# Tuning a nanobody against the oxidase ustYa

The target is the oxidase ustYa from Teratosphaeriaceae, possibly a single domain of it: MNESKYANEAAFADPKELTKTLAEWLPLSSKGRGYVKIPEDERATLDGPPYLLNPLHRPHLQETYMVSGLHQLHCLSTIMASYAKIRQGEDESHLGFHIAHCFDYIRQGILCAGDATLEGNNSMKYPGVEIPWGTSHRCADWSAIVEWADERTIWPFPPGMDIL

The starting nanobody is: EVQLVESGGGVVQPGGSLRLSCVASRIDIGLIDMAWYRQTPGNQRDWLATIGTEGDTYYADSVKGRFTVSRDNAKNTVYLQMNSLRPEDTALYYCRDNLLGYWGQGTLVTVSS

Residues are numbered sequentially along each chain, without an antibody numbering scheme. The site includes the target's helical stretch from Pro15 to Leu26, its Lys85 and Glu90, and loops around His57 and Asp162. All structures and outcomes are computed, and none has experimental support.

## Step 1

Binder Asn98, in CDR3, only grazes target Gly160, Met161 and Asp162. What does Asn98Leu do?

The design ranks about level with the start, which is retained. Leucine rests against target Gly160, apparently too small a gain to matter.

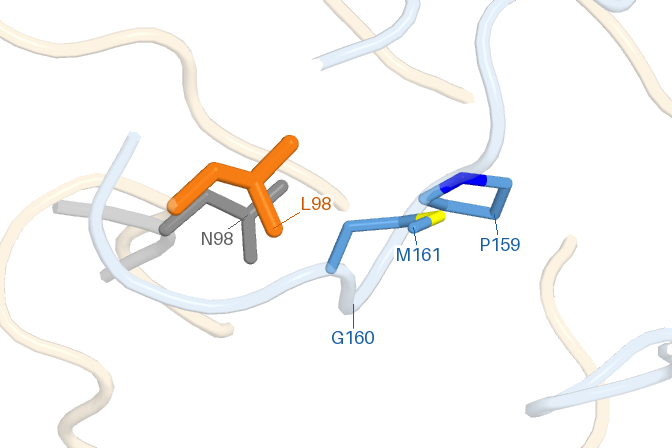
Asn98Leu beside target Pro159, Gly160 and Met161, with the old side chain gray, the new one orange and target residues blue. In every panel, a dashed line is a polar contact in that particular model; the text goes by what most predictions agree on, which may be fewer bonds.

## Step 2

Binder Tyr102, in CDR3, lies against target Lys85 and Glu90 and hydrogen-bonds to the latter. How does Tyr102Leu fare?

The modelled interaction gets much weaker, with no reliable placement. Leucine probably cannot replace the ring's broad surface and hydrogen-bonding hydroxyl.

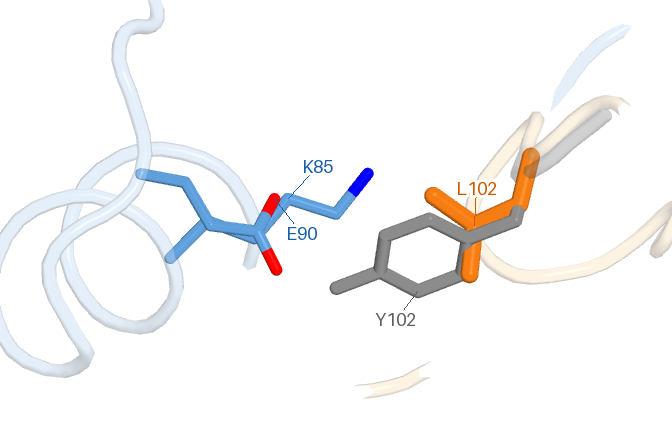
Tyr102Leu overlaid on the earlier pose, near target Lys85 and Glu90.

## Step 3

Binder Arg26, in CDR1, leans on target Pro15. What follows from Arg26Gly?

This variant ranks lower. Glycine merely brushes target Pro15 and Lys16, suggesting that arginine's long side chain supplies useful packing.

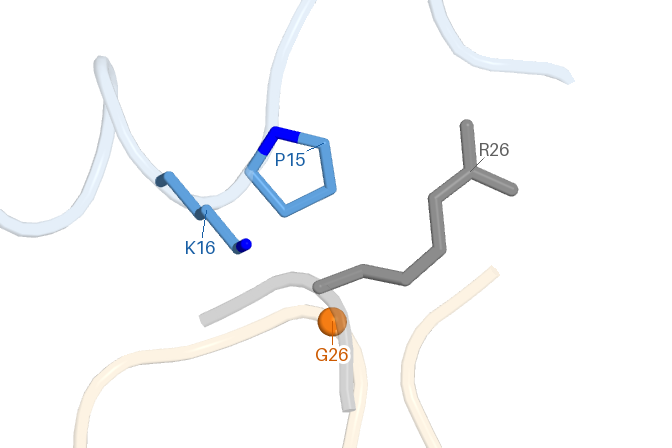
Arg26Gly near target Pro15 and Lys16.

## Step 4

In the binder's CDR2, Gly52 has no steady partner and Tyr58 touches target Phe157. In CDR3, Leu99 meets target Thr19, Leu22, Ala23 and Leu26, and Tyr102 meets target Lys85 and Glu90. What about Gly52Tyr, Tyr58Asn, Leu99Met and Tyr102Arg together?

The result is far inferior by the score, and its pose is uncertain. Several packing residues change, so none can be blamed alone.

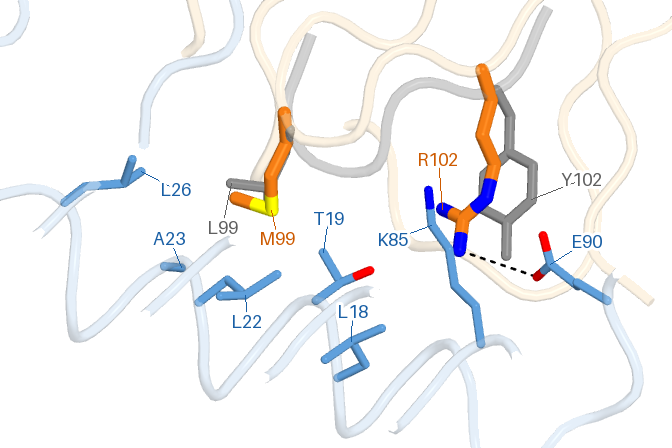
Leu99Met and Tyr102Arg with target Leu22, Leu26, Lys85 and Glu90.

## Step 5

Binder Asp33, in CDR1, makes no lasting target contact. What does Asp33Thr bring?

The modelled interaction gets stronger, making this the best design so far. Threonine hydrogen-bonds to the target's Pro159 backbone, pairs backbone to backbone with Gly160, and packs against Gly160 and Met161. A small, uncharged residue seems to let this loop settle closer.

The pose shifts. Binder Asn98 gains packing on target Met161 and a backbone bond with Asp162, while binder Arg96 trades its salt bridge to target Asp162 for packing on Leu164. Binder Tyr58 and Leu99 leave target Phe157 and Thr19, respectively.

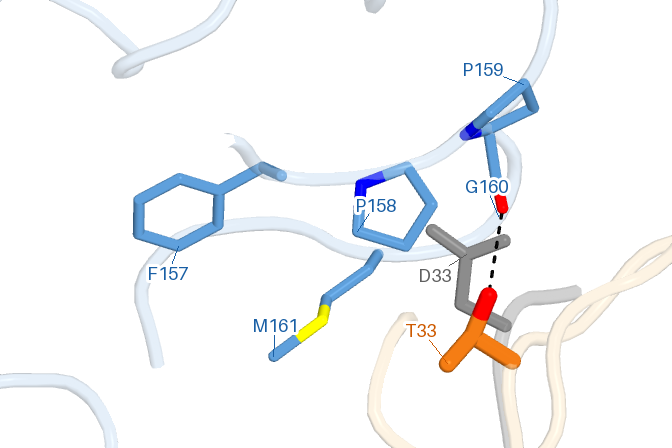
Asp33Thr beside the target loop from Phe157 to Met161.

## Step 6

Binder Tyr102 still contacts target Lys85 and Glu90. How does Tyr102Arg do alone?

It ranks below the best design so far. Arginine forms a salt bridge with target Glu90 but brings positive charge near Lys85. The neutral ring probably suits this oppositely charged pair better.

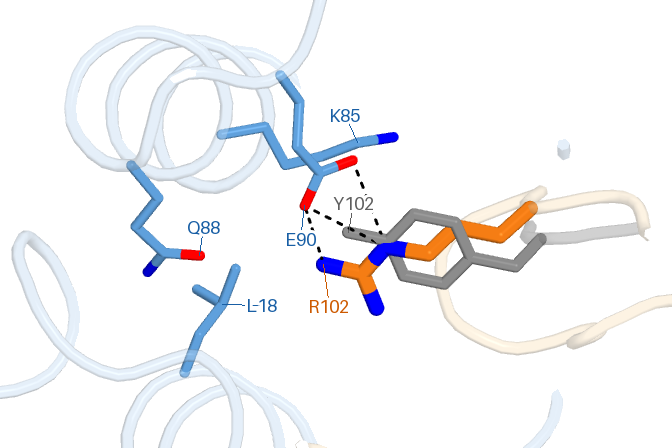
Tyr102Arg near target Lys85, Gln88 and Glu90.

## Step 7

Binder Leu31, in CDR1, touches target Thr19 and Lys20. In CDR3, Asn98 meets target Met161 and Asp162, Leu99 meets target Leu22, Leu26 and Gly160, and Leu100 meets target Leu18 and the backbone-bonded partner Lys85. What comes of Leu31Asp, Asn98Ser, Leu99Phe and Leu100Asp?

The ranking falls steeply, and no convincing complex emerges. Placing charges at hydrophobic contacts is a plausible, though unisolated, cause.

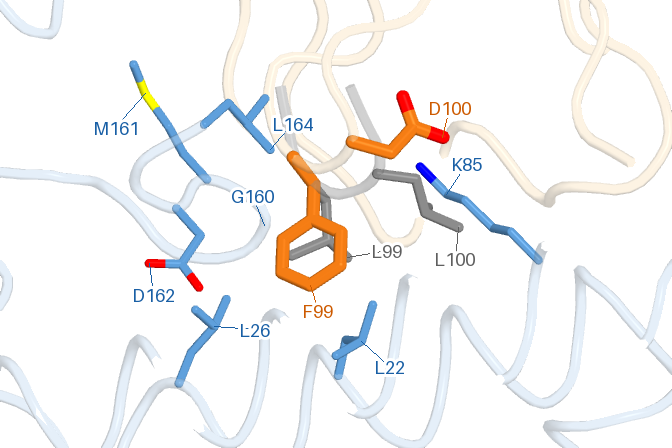
Leu99Phe and Leu100Asp overlaid on the earlier pose, near target Leu22, Leu26 and Lys85.

## Step 8

Binder Asn98 packs on target Met161 and shares a backbone bond with Asp162. Does Asn98Lys matter?

The ranking hardly moves, and Asn98 stays. Lysine keeps both contacts and reaches target Leu164. Binder Leu99 gains target Ala23 while binder Arg26 loses target Pro15, so the changes may cancel.

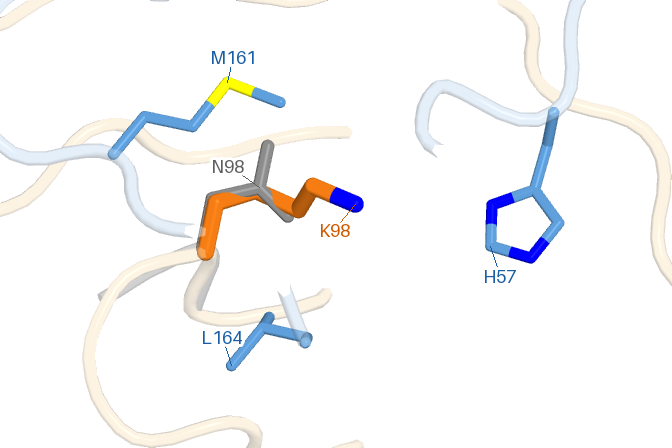
Asn98Lys with target His57, Met161 and Leu164.

## Step 9

Binder Ile27 (CDR1) rests on target Pro15, and Tyr102 on target Lys85 and Glu90. Binder Asp56 (CDR2) and Gly101 (CDR3) skim target Pro158 and Leu164, respectively. How do Ile27Val, Asp56Met, Gly101Leu and Tyr102Leu fare?

The modelled interaction is much weaker, without a dependable pose. Tyr102Leu did comparable harm alone in the starting design and may suffice here.

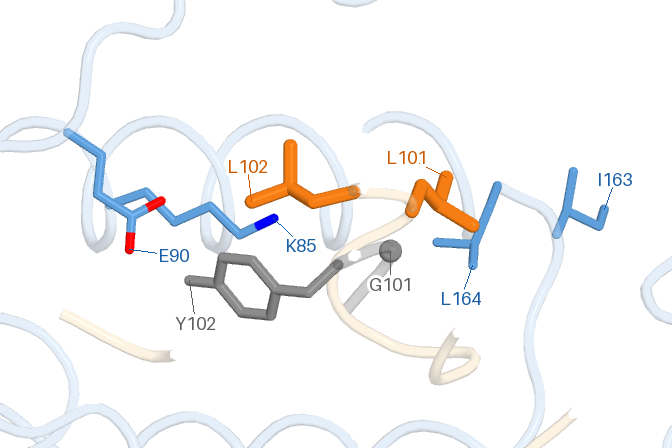
Tyr102Leu and Gly101Leu overlaid on the earlier pose, near target Lys85, Glu90 and Leu164.

## Step 10

In the binder's CDR3, Arg96 and, faintly, Gly101 touch target Leu164, while Leu100 and Tyr102 cover target Leu18, Lys85 and Glu90. What happens with Arg96Leu, Leu100Phe, Gly101Arg and Tyr102Arg?

This combination ranks far lower and cannot be placed with confidence. Tyr102Arg is already unfavorable, and added bulk beside it may crowd the loop.

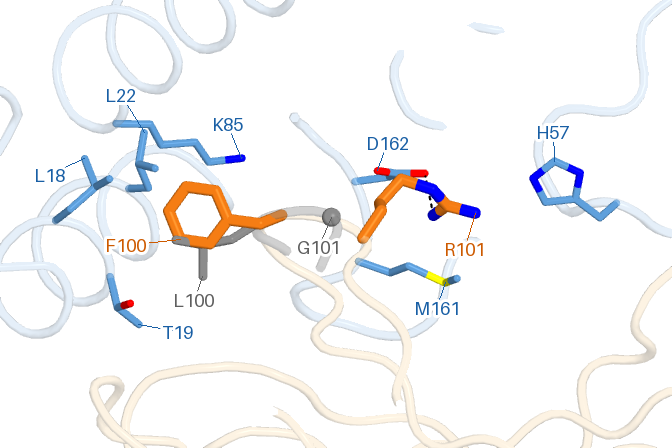
Leu100Phe and Gly101Arg among target Leu18, Leu22, Lys85 and Asp162.

## Step 11

Binder Gly101 scarcely reaches target Leu164. What is the effect of Gly101Ala?

By the score, it is inferior. Alanine only grazes target Asp162. Binder Arg96 loses target Leu164, and binder Leu99 exchanges target Gly160 for Thr19, hinting that even a methyl group disturbs CDR3's shape.

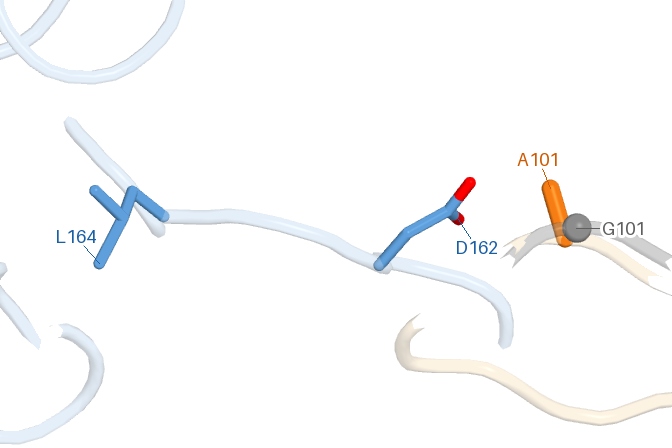
Gly101Ala near target Asp162 and Leu164.

## Step 12

Binder Arg26 and Ile27 share target Pro15, while Leu100 and Tyr102 engage target Leu18, Lys85 and Glu90. Where do Arg26Gln, Ile27Leu, Leu100Ile and Tyr102Phe lead?

The modelled interaction gets weaker. Glutamine keeps its contact and isoleucine packs more widely, but binder Leu27 barely reaches the helix and Phe102 cannot hydrogen-bond to target Glu90. Either loss could contribute.

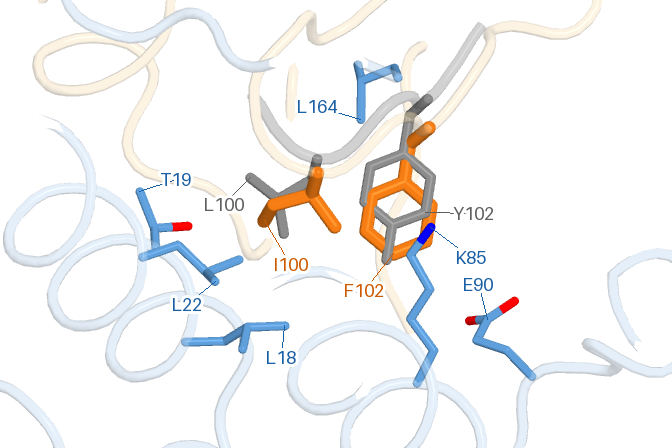
Leu100Ile and Tyr102Phe with target Leu18, Leu22, Lys85 and Glu90.

## Step 13

Binder Leu31 and Leu99 lie along the target helix, while Asn98 and Gly101 face target Met161 and Leu164. What do Leu31Asn, Asn98Ser, Leu99Ile and Gly101Ser produce?

The variant ranks much lower, with no trustworthy arrangement. Poorer helix packing and loss of the glycine are both candidate causes.

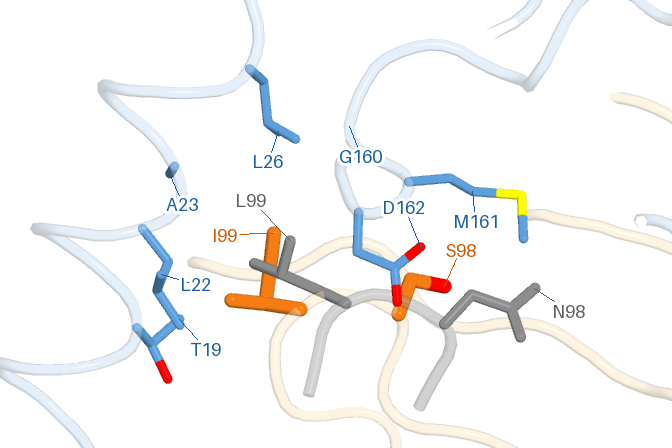
Leu99Ile and Asn98Ser near target Leu22, Leu26, Met161 and Asp162.

## Step 14

Binder Thr33 hydrogen-bonds with the backbone of target Pro159 and Gly160 and packs on Gly160 and Met161. How does Thr33His compare?

It is far inferior by the score. The pose shifts, and histidine lies on target Phe157 and Ile163 instead. Binder Arg96 and Asn98 lose their hold on the loop, despite new packing from binder Trp47, Thr50 and Tyr58. The ring is probably too large for threonine's niche.

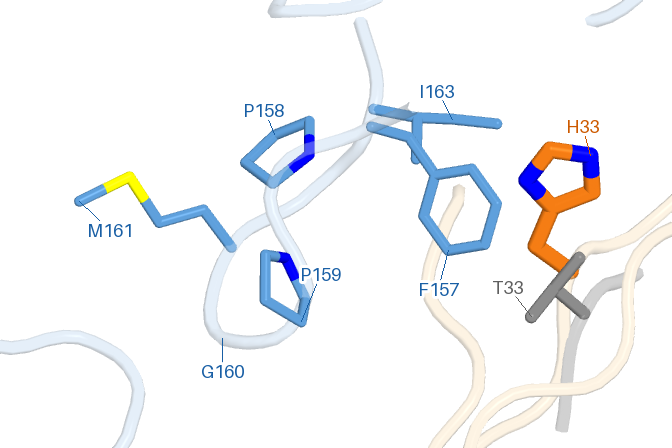
Thr33His beside target Phe157, Pro159, Gly160 and Ile163.

## Step 15

Binder Gly30 (CDR1), Thr50 and Glu54 (both CDR2) lack steady contacts, and Asn98 meets target Met161 and Asp162. What results from Gly30Ser, Thr50Met, Glu54Lys and Asn98Leu?

The design ranks higher and becomes the best design so far. Binder Met50 packs on target Pro158 and Met161, while binder Leu98 keeps asparagine's contacts and adds target Leu164. Binder Leu100 gains target Leu22, whereas Ser30 and Lys54 find no steady partner. Fuller hydrophobic coverage likely helps, but no substitution earns individual credit.

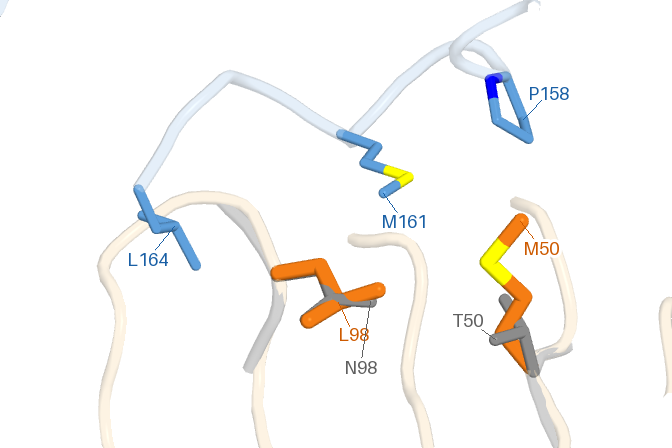
Asn98Leu and Thr50Met with target Pro158, Met161 and Leu164.

## Step 16

Binder Leu31 and Leu100 cover the target helix, Thr33 bonds to the target loop, and Thr53 (CDR2) brushes target Pro159 and Gly160. What about Leu31Gly, Thr33Val, Thr53Gln and Leu100Ala?

The modelled interaction weakens sharply, leaving the pose unresolved. Trimming both leucines and removing Thr33's hydroxyl may undermine the helix and loop contacts together.

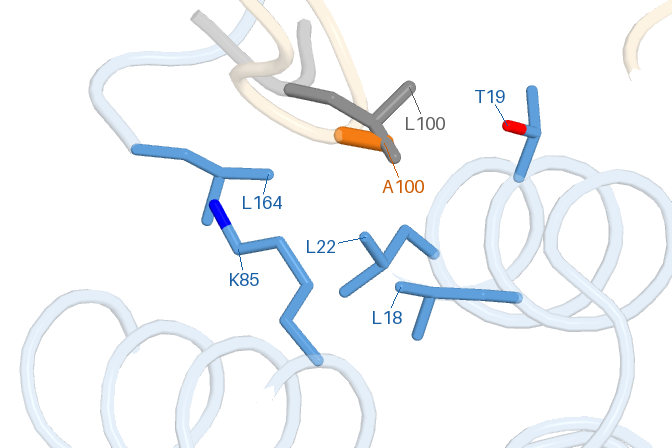
Leu100Ala near target Leu18, Thr19, Leu22 and Lys85.

## Step 17

Binder Leu98 spans target Met161 and Leu164 and bonds through its backbone to Asp162. What does Leu98Val change?

The ranking drops a long way. Valine keeps only target Met161, and binder Thr33 and Arg96 also lose loop contacts. Since asparagine and lysine are tolerated in earlier designs, valine's branching next to the backbone is a likelier cause than lost hydrophobicity.

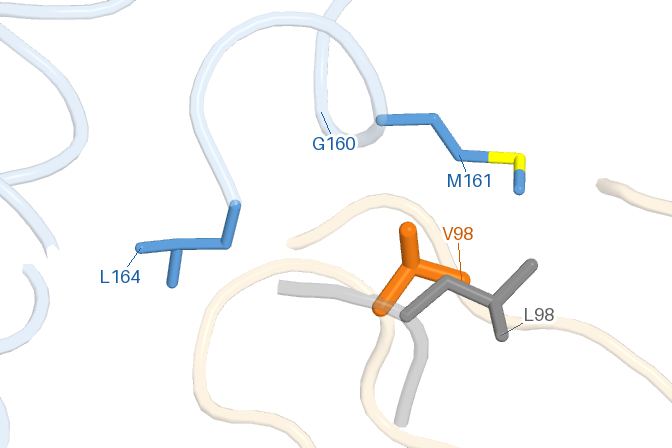
Leu98Val beside target Gly160, Met161 and Leu164.

## Step 18

Binder Arg96 packs against target Leu164. How does Arg96Pro turn out?

It ranks far lower. Proline has no steady target contact, binder Leu98 loses target Asp162 and Leu164, and binder Leu99 loses target Gly160. A new bond from binder Tyr37 to the target's Leu56 backbone does not compensate. Proline's rigid ring probably distorts the base of CDR3.

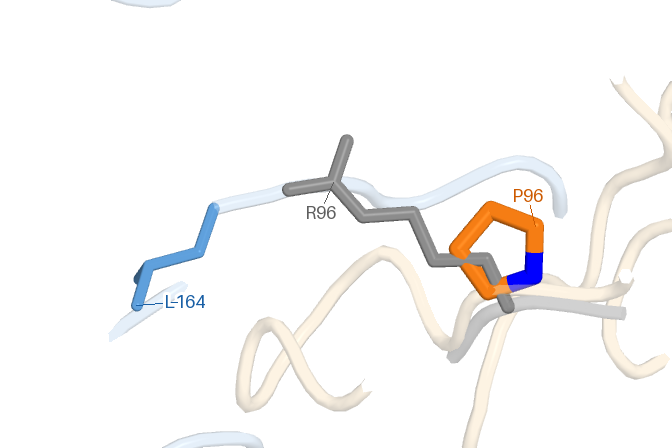
Arg96Pro near target Leu164.

## The resulting design

The best design overall comes from step 15: EVQLVESGGGVVQPGGSLRLSCVASRIDISLITMAWYRQTPGNQRDWLAMIGTKGDTYYADSVKGRFTVSRDNAKNTVYLQMNSLRPEDTALYYCRDLLLGYWGQGTLVTVSS

It carries Gly30Ser, Asp33Thr, Thr50Met, Glu54Lys and Asn98Leu, ranks far above the start, and has a confidently predicted interface.

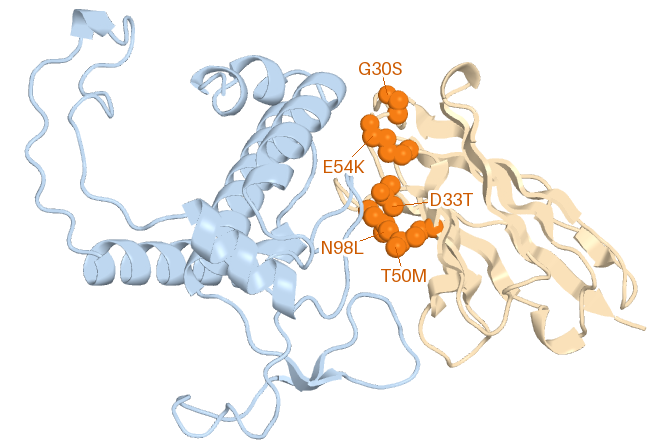
The final complex, with the target pale blue, the binder pale orange and the changed side chains as orange spheres.

## What this target wants

Along the target's Pro158 to Leu164 loop, the predictions favor backbone hydrogen bonds surrounded by packing. Binder position 33 suits a small, neutral hydrogen-bond donor, threonine, over aspartate or histidine. Position 98 accepts leucine, asparagine or lysine but not valine. Arg96 covers target Leu164, and Met50 adds packing within a favorable group of substitutions.

On the target helix, they favor keeping binder Arg26 and Ile27 against Pro15, and the leucines at binder positions 31, 99 and 100 against Leu18 through Leu26, although Ile27 and these leucines change only in groups. Between target Lys85 and Glu90, binder Tyr102 offers the preferred combination of a neutral ring and a hydroxyl.

The predictions disfavor leucine or arginine at binder position 102, glycine at 26, proline at 96, and even a small side chain in place of Gly101.